The target is a DUF1902 domain-containing protein from Gammaproteobacteria: MQIPTEVASSVGQPRLASVSEPRHRALTVQLTLEPQRPRSRKPHQARTVIEAHCLKPFEMEQQNNGDYHIEVPATSDEQLDEMMDDLIDETHRIASDKACWVETLITDPATGQAWD

The starting design is an 89-residue minibinder: QSREERRFLRRIKKDTVREYRRRERRAEEEGEEVDEEVEERLALQSFNEIAEQFRGTEDYQRFKGALGEVYREILRQIQGARGRLRRRQ

Here is the predicted structure of the unmutated complex.
Amino acid sequence: MQIPTEVASSVGQPRLASVSEPRHRALTVQLTLEPQRPRSRKPHQARTVIEAHCLKPFEMEQQNNGDYHIEVPATSDEQLDEMMDDLIDETHRIASDKACWVETLITDPATGQAWD
Amino acid sequence: QSREERRFLRRIKKDTVREYRRRERRAEEEGEEVDEEVEERLALQSFNEIAEQFRGTEDYQRFKGALGEVYREILRQIQGARGRLRRRQ
């Protein structure tokens, strides 16, 4: 039970319940991958792994321009910041494992906030 | 490692890689063979230039102790340390 709303005396005290409930944040991810060596075909492989490992858990949907839409369930702005830094770090780890350079830009189009 | 440190080190890595790739392309355009020795030279030059751009910042002063490892990581990636043996054969 994640919510104690049946407690009448606590109706005006949503501080714990509202903080503990995730809110889905609609974000855009721009993912640029380049091979560390000329003529490598590893960027496709790295992209596939990043999609499966980092993006699909957030209900990934690829847009016509190649960017990704994701839905991130965060309980606070601070948790969102941490989740986005972790996501970016993981994309760097995967790219490095596949001998690729990566730039990952995450944007919240509703607020203009960005992570890179 | 704190979130602030992670972001700063990521910024240094990103800028250094961009500068390295620029210098690598220039070297190839000028006909220079980009072998392991040249890669190391360009990586170090790129890293030093980017680090110098940040020397006056609070983040640099706070986190400069971690920059040596960032440089080593970048160099390993450039020279393909994980696949180095295959390339040497």

The site has two parts. A helical face of the target displays the acids D81, D85, D86 and D89 alongside I88 and H92. Nearby strands present E34, W101 and E103, with R37 and D116 in loops. The binder lays its arginine-rich first helix across both parts, while its third helix meets the target's W101.

Every structure and binding outcome described here is computed, not measured. Each mutant carries swaps in the binder and is compared with the parent, the best design so far.

## Mutant 1: R3Y and R18Q

In the first helix, R3 rests against the target's D81 and R18 forms a salt bridge with its E103. Our read on this pair is a large predicted loss in affinity. No reliable bound arrangement emerges. Removing positive charge opposite an acidic surface is a plausible cause, but the two swaps cannot be separated.

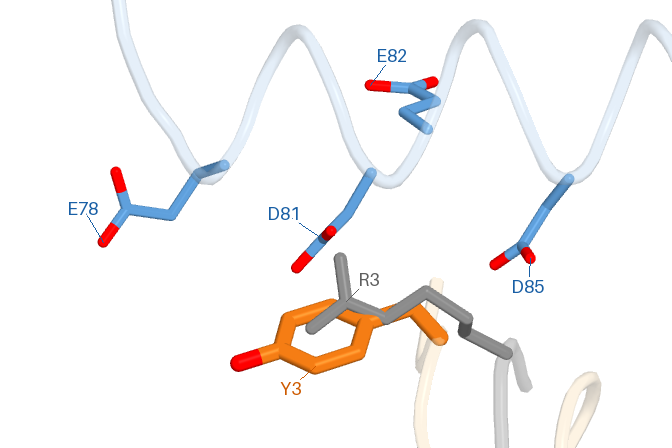
R3Y beside target E78, D81, E82 and D85, with the old side chain gray, the new one orange and target residues blue. Only one of the repeated predictions is pictured each time, with dashes for its possible hydrogen bonds; the text follows the consensus of the predictions, so the two can differ.

## Mutant 2: R82H

R82, in the fourth helix, has no lasting contact with the target. The predicted call is essentially unchanged binding. Histidine finds no partner either. Binder R10 loses its packing on target H92, and binder E39 its salt bridge to target R37, at little apparent cost.

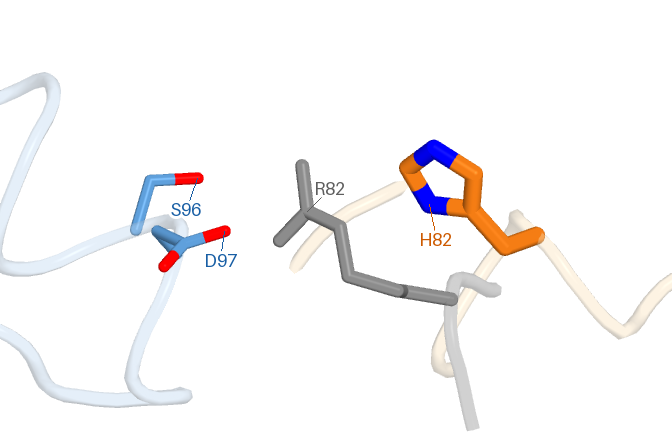
R82H near target S96 and D97.

## Mutant 3: Q53E

Q53 lies in the second helix, away from the interface. If we introduce glutamate, the model shows steady binding. The added negative charge is probably too far from the target's acids to matter.

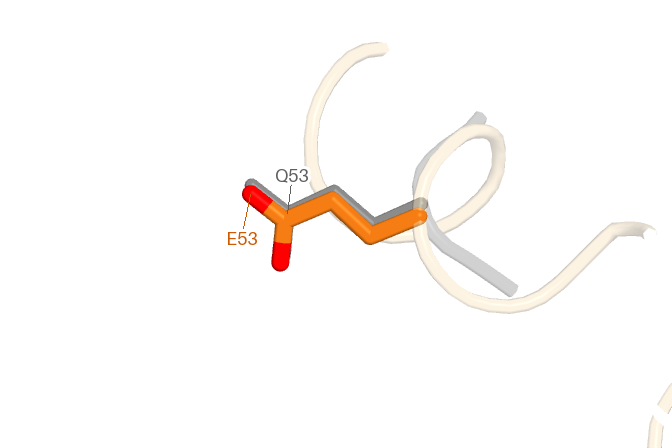
Q53E, with no target residue close enough to draw.

## Mutant 4: A81P

A81 sits in a binder loop and does not engage the target. The computed call for proline is a gain, and this mutant becomes the parent. Proline makes no steady contact either, although distant binder R3 gains a salt bridge to target D85. Proline restricts the backbone and may steady the loop, but the contacts do not establish a cause.

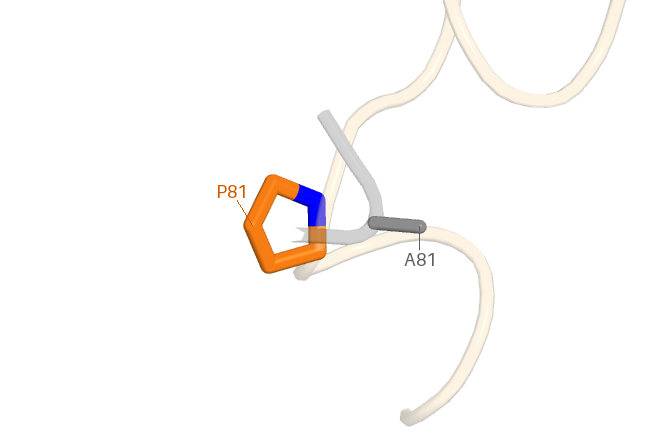
A81P, with no target residue close enough to draw.

## Mutant 5: R23L

R23 belongs to the first helix but has no regular target partner. Our read on leucine is no real difference in predicted affinity. It too stays unengaged, while binder R3 picks up packing on target E82. This arginine appears dispensable, and the parent stays.

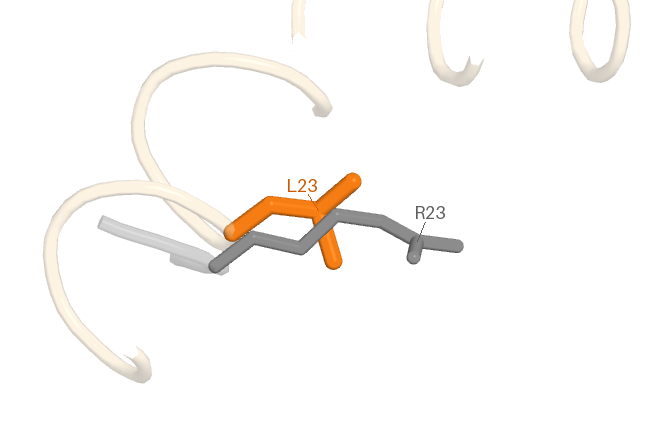
R23L, with no target residue close enough to draw.

## Mutant 6: K13H and E24R

Neither K13 nor E24, both in the first helix, holds a contact with the target. The predicted call is greatly enhanced binding, and both swaps are carried forward.

H13 now lies against the target's W101, and R24 grazes its P38. Binder Q77 gains packing on target Q36 and a backbone hydrogen bond to R37, while binder R21 leaves W101. A histidine ring suits an aromatic neighbour, and trading glutamate for arginine suits an acidic target. Either or both could account for the gain.

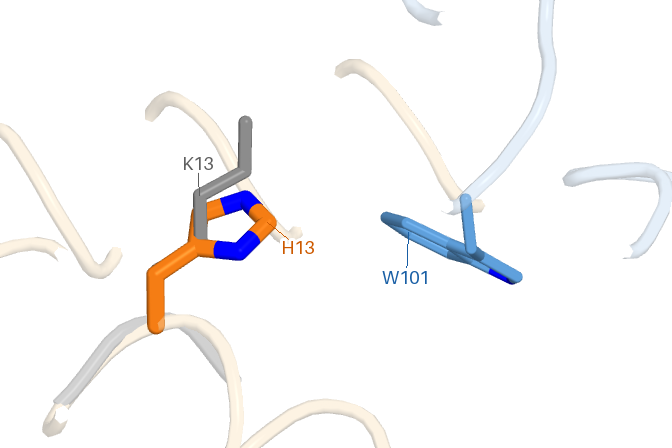
K13H beside target W101.

## Mutant 7: K14V

In the first helix, K14 packs against the target's E103 and pairs with its D116. If we introduce valine, the model shows tighter binding, giving a new parent.

V14 keeps the packing, and binder R11 takes over the salt bridge to D116. Binder Y20 and R21 settle against target W101 as H13 comes off it. A compact side chain may let the helix seat better, with a neighbour supplying the lost charge pair.

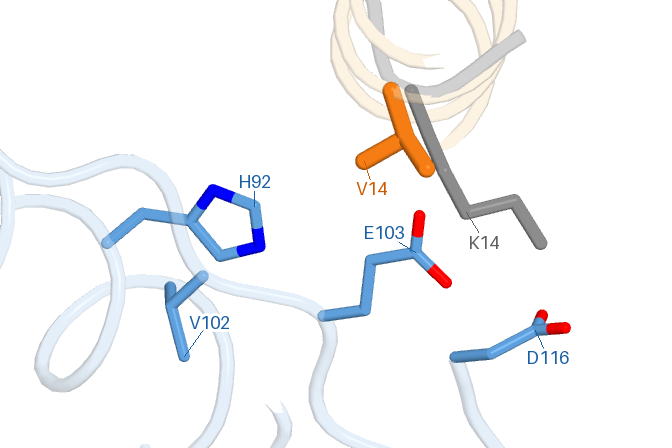
K14V among target H92, V102, E103 and D116.

## Mutant 8: R21K

R21 packs against the target's E34 and W101 and forms a salt bridge with E34. The computed call for lysine is no appreciable change, so the parent stays. K21 reproduces these contacts, suggesting that a long, positively charged side chain is sufficient here.

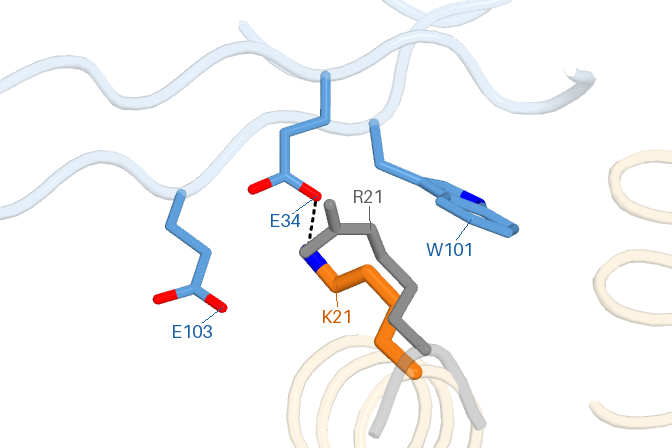
R21K beside target E34, W101 and E103.

## Mutant 9: Y20G and R24L

Y20 leans on the target's W101, and R24 only brushes its P38. Our read on this pair is a steep drop in predicted affinity. Neither replacement engages the target, and binder Q77 shifts its hydrogen bond from target W101 to S96. Glycine removes aromatic packing and tends to destabilize helices, while leucine removes a positive charge. Both may contribute.

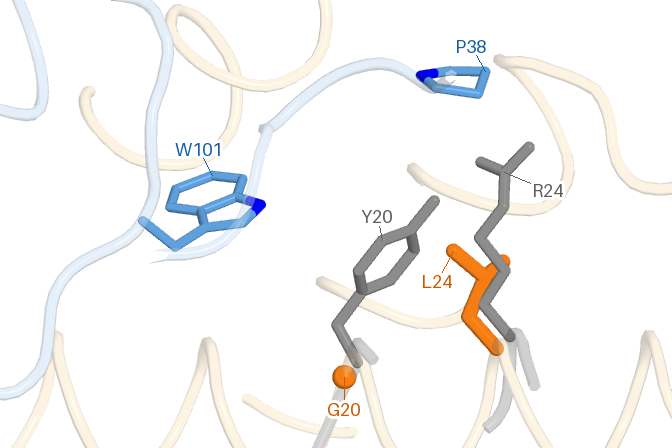
Y20G and R24L near target P38 and W101.

## Mutant 10: R18E

R18 forms a salt bridge with the target's E103. The predicted call is sharply reduced binding. The swap puts two negative charges close together, and binder V14 loses its packing on E103. Binder Y20 and Q77 also lose interactions with target W101, suggesting that repulsion unsettles the neighbouring patch.

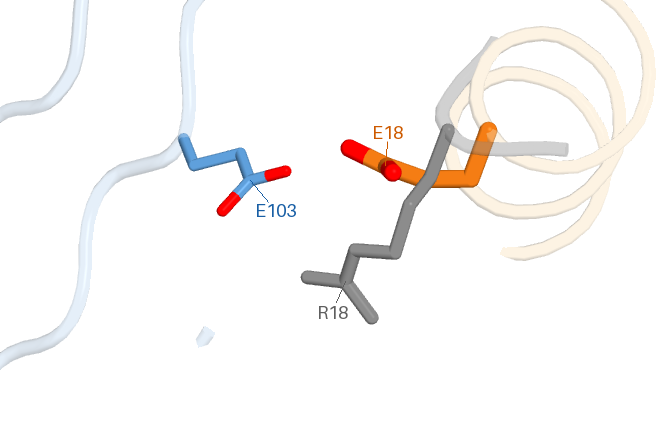
R18E opposite target E103.

## Mutant 11: R10K and G80Q

R10 bridges to the target's D85 and D89, packs on I88 and H92, and hydrogen-bonds to the backbone of D116. G80, in a binder loop, skims target R37. If we introduce both swaps, the model shows much looser binding.

K10 keeps the salt bridges but loses the packing and hydrogen bond, and Q80 has no steady partner. Lysine may be a poor substitute for arginine's flat, hydrogen-bonding guanidinium group, though replacing a flexible loop glycine could also be costly.

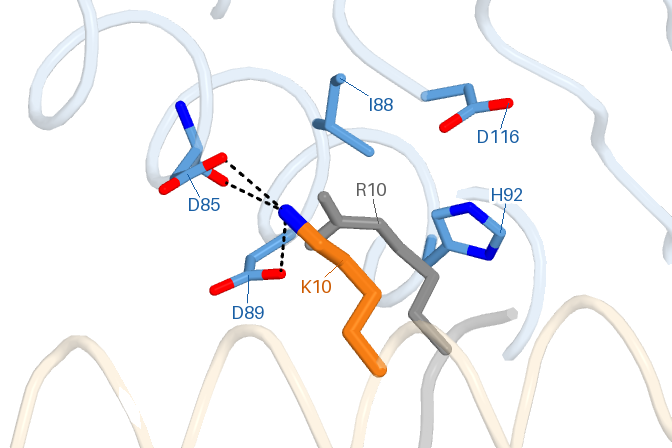
R10K among target D85, I88, D89, H92 and D116.

## Mutant 12: R7Y

R7 forms salt bridges with the target's D81 and D85. The computed call for tyrosine is a large loss. The complex no longer takes a dependable pose, probably because a bulky neutral ring cannot replace a positive charge between these acids.

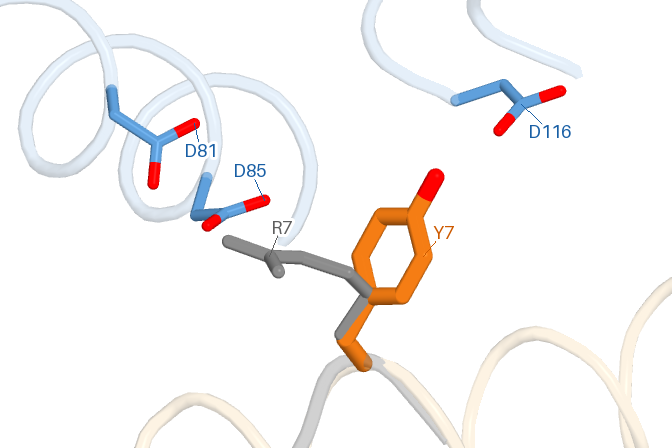
R7Y laid onto the parent's pose, near target D81, D85 and D116.

## Mutant 13: R6E

R6 pairs with the target's D86 and D89. Our read on glutamate is a severe loss in predicted affinity. The model cannot place the binder with confidence. The likely reason is repulsion between the new carboxylate and the aspartates facing it.

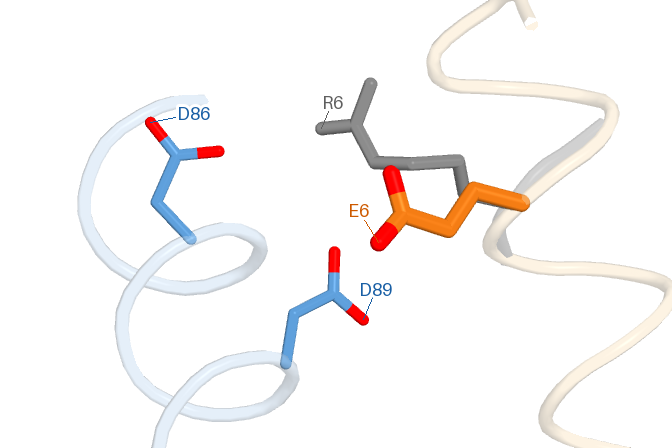
R6E laid onto the parent's pose, opposite target D86 and D89.

## Mutant 14: R7Y and R24S

The parent's R7 bridges to target D81 and D85, and its R24 lightly touches target P38. The predicted call is greatly reduced binding. Y7 merely grazes target D116, S24 makes no steady contact, and binder Q77 loses its hold on target Q36 and R37. R7Y is heavily penalized alone, so this says little about serine.

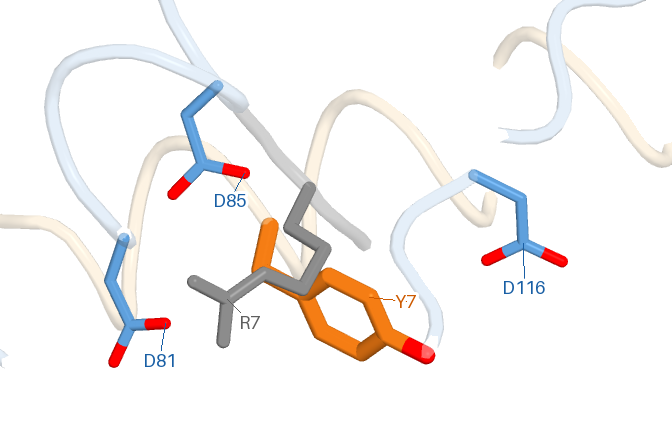
R7Y near target D81, D85 and D116.

## Mutant 15: R3N

R3 now forms salt bridges with the target's E78, D81 and D85, and packs against D81, E82 and D85. If we introduce asparagine, the model shows looser binding. N3 just reaches E82, and binder R10 slips off target H92. Asparagine probably lacks both the length and the charge this acidic cluster favors.

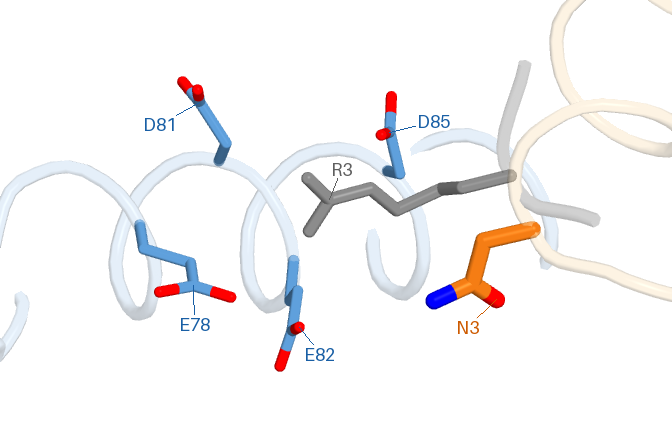
R3N beside target E78, D81, E82 and D85.

## Mutant 16: R6N and V14L

R6 bridges to the target's D86 and D89, while V14 rests on its E103. The computed call for the pair is no real change, and the parent stays.

N6 hydrogen-bonds to D89, L14 preserves the packing, and binder R3 gains a salt bridge to D86. Position 6 thus seems to tolerate a neutral polar residue far better than an acid, although leucine could be masking a cost.

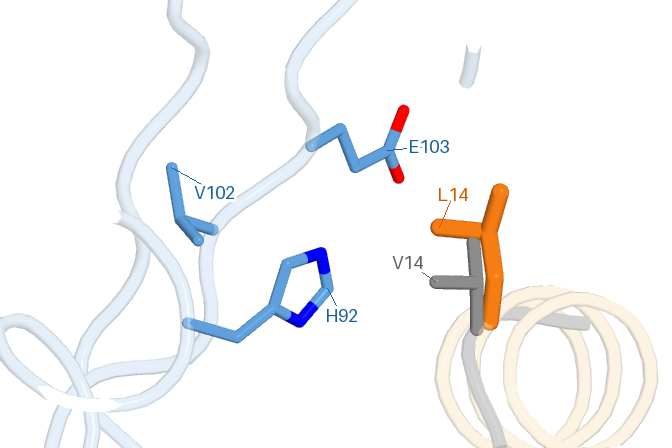
V14L among target H92, V102 and E103.

## Mutant 17: R7N and R21G

R7 pairs with the target's D81 and D85, while R21 pairs with E34 and packs on W101. Our read on these swaps is a large predicted loss in affinity. No trustworthy complex forms. Both parts of the site lose a charged partner, and glycine may weaken the helix, so the individual costs are unknown.

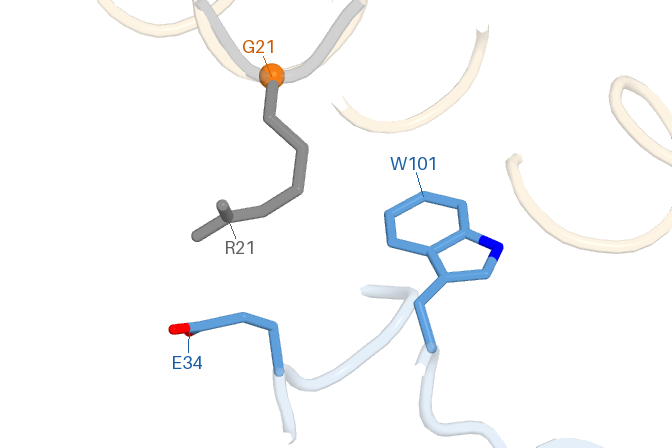
R21G laid onto the parent's pose, near target E34 and W101.

## Mutant 18: R10K and V17L

R10 links the target's D85, I88, D89, H92 and D116, and V17 sits against its W101. The predicted call is much weaker binding, with no well-defined pose. Lysine may again fall short of arginine, or the larger leucine may crowd the tryptophan. Neither swap is tested alone.

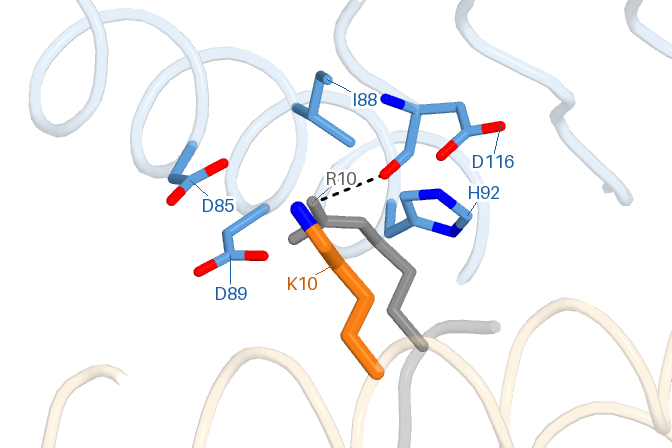
R10K among target D85, I88, D89, H92 and D116.

## The resulting design

The best design is mutant 7, which carries K13H, K14V, E24R and A81P: QSREERRFLRRIHVDTVREYRRRRRRAEEEGEEVDEEVEERLALQSFNEIAEQFRGTEDYQRFKGALGEVYREILRQIQGPRGRLRRRQ

Its interface is modelled with confidence, and it is predicted to bind far better than the starting design.

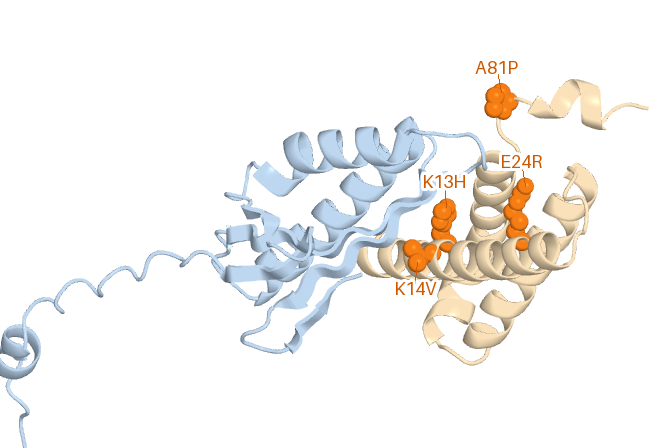
The final complex, with the target pale blue, the binder pale orange and side chains that differ from the start as orange spheres.

## What the target favors

The predictions favor a helix that presents positive charges to the target's acids. Binder R3 and R7 serve the cluster around D81 and D85, and R18 serves E103, each supported by a single swap. Arginine also looks preferable at position 10, though that evidence comes from double mutants. Position 21 accepts arginine or lysine, and position 6 may accept a neutral hydrogen-bonding residue.

Around the target's strands, the models favor close packing: valine, or perhaps leucine, at binder position 14 against E103, and binder V17, Y20, Q77 and I78 against W101. H13 and R24 help as a pair, and loop P81 helps without touching the target.

The clearest predicted penalties come from acids at positions 6 or 18, tyrosine at 7 and a short neutral residue at 3. Glycine at 20 or 21 is also suspect, although it is only tested alongside other swaps.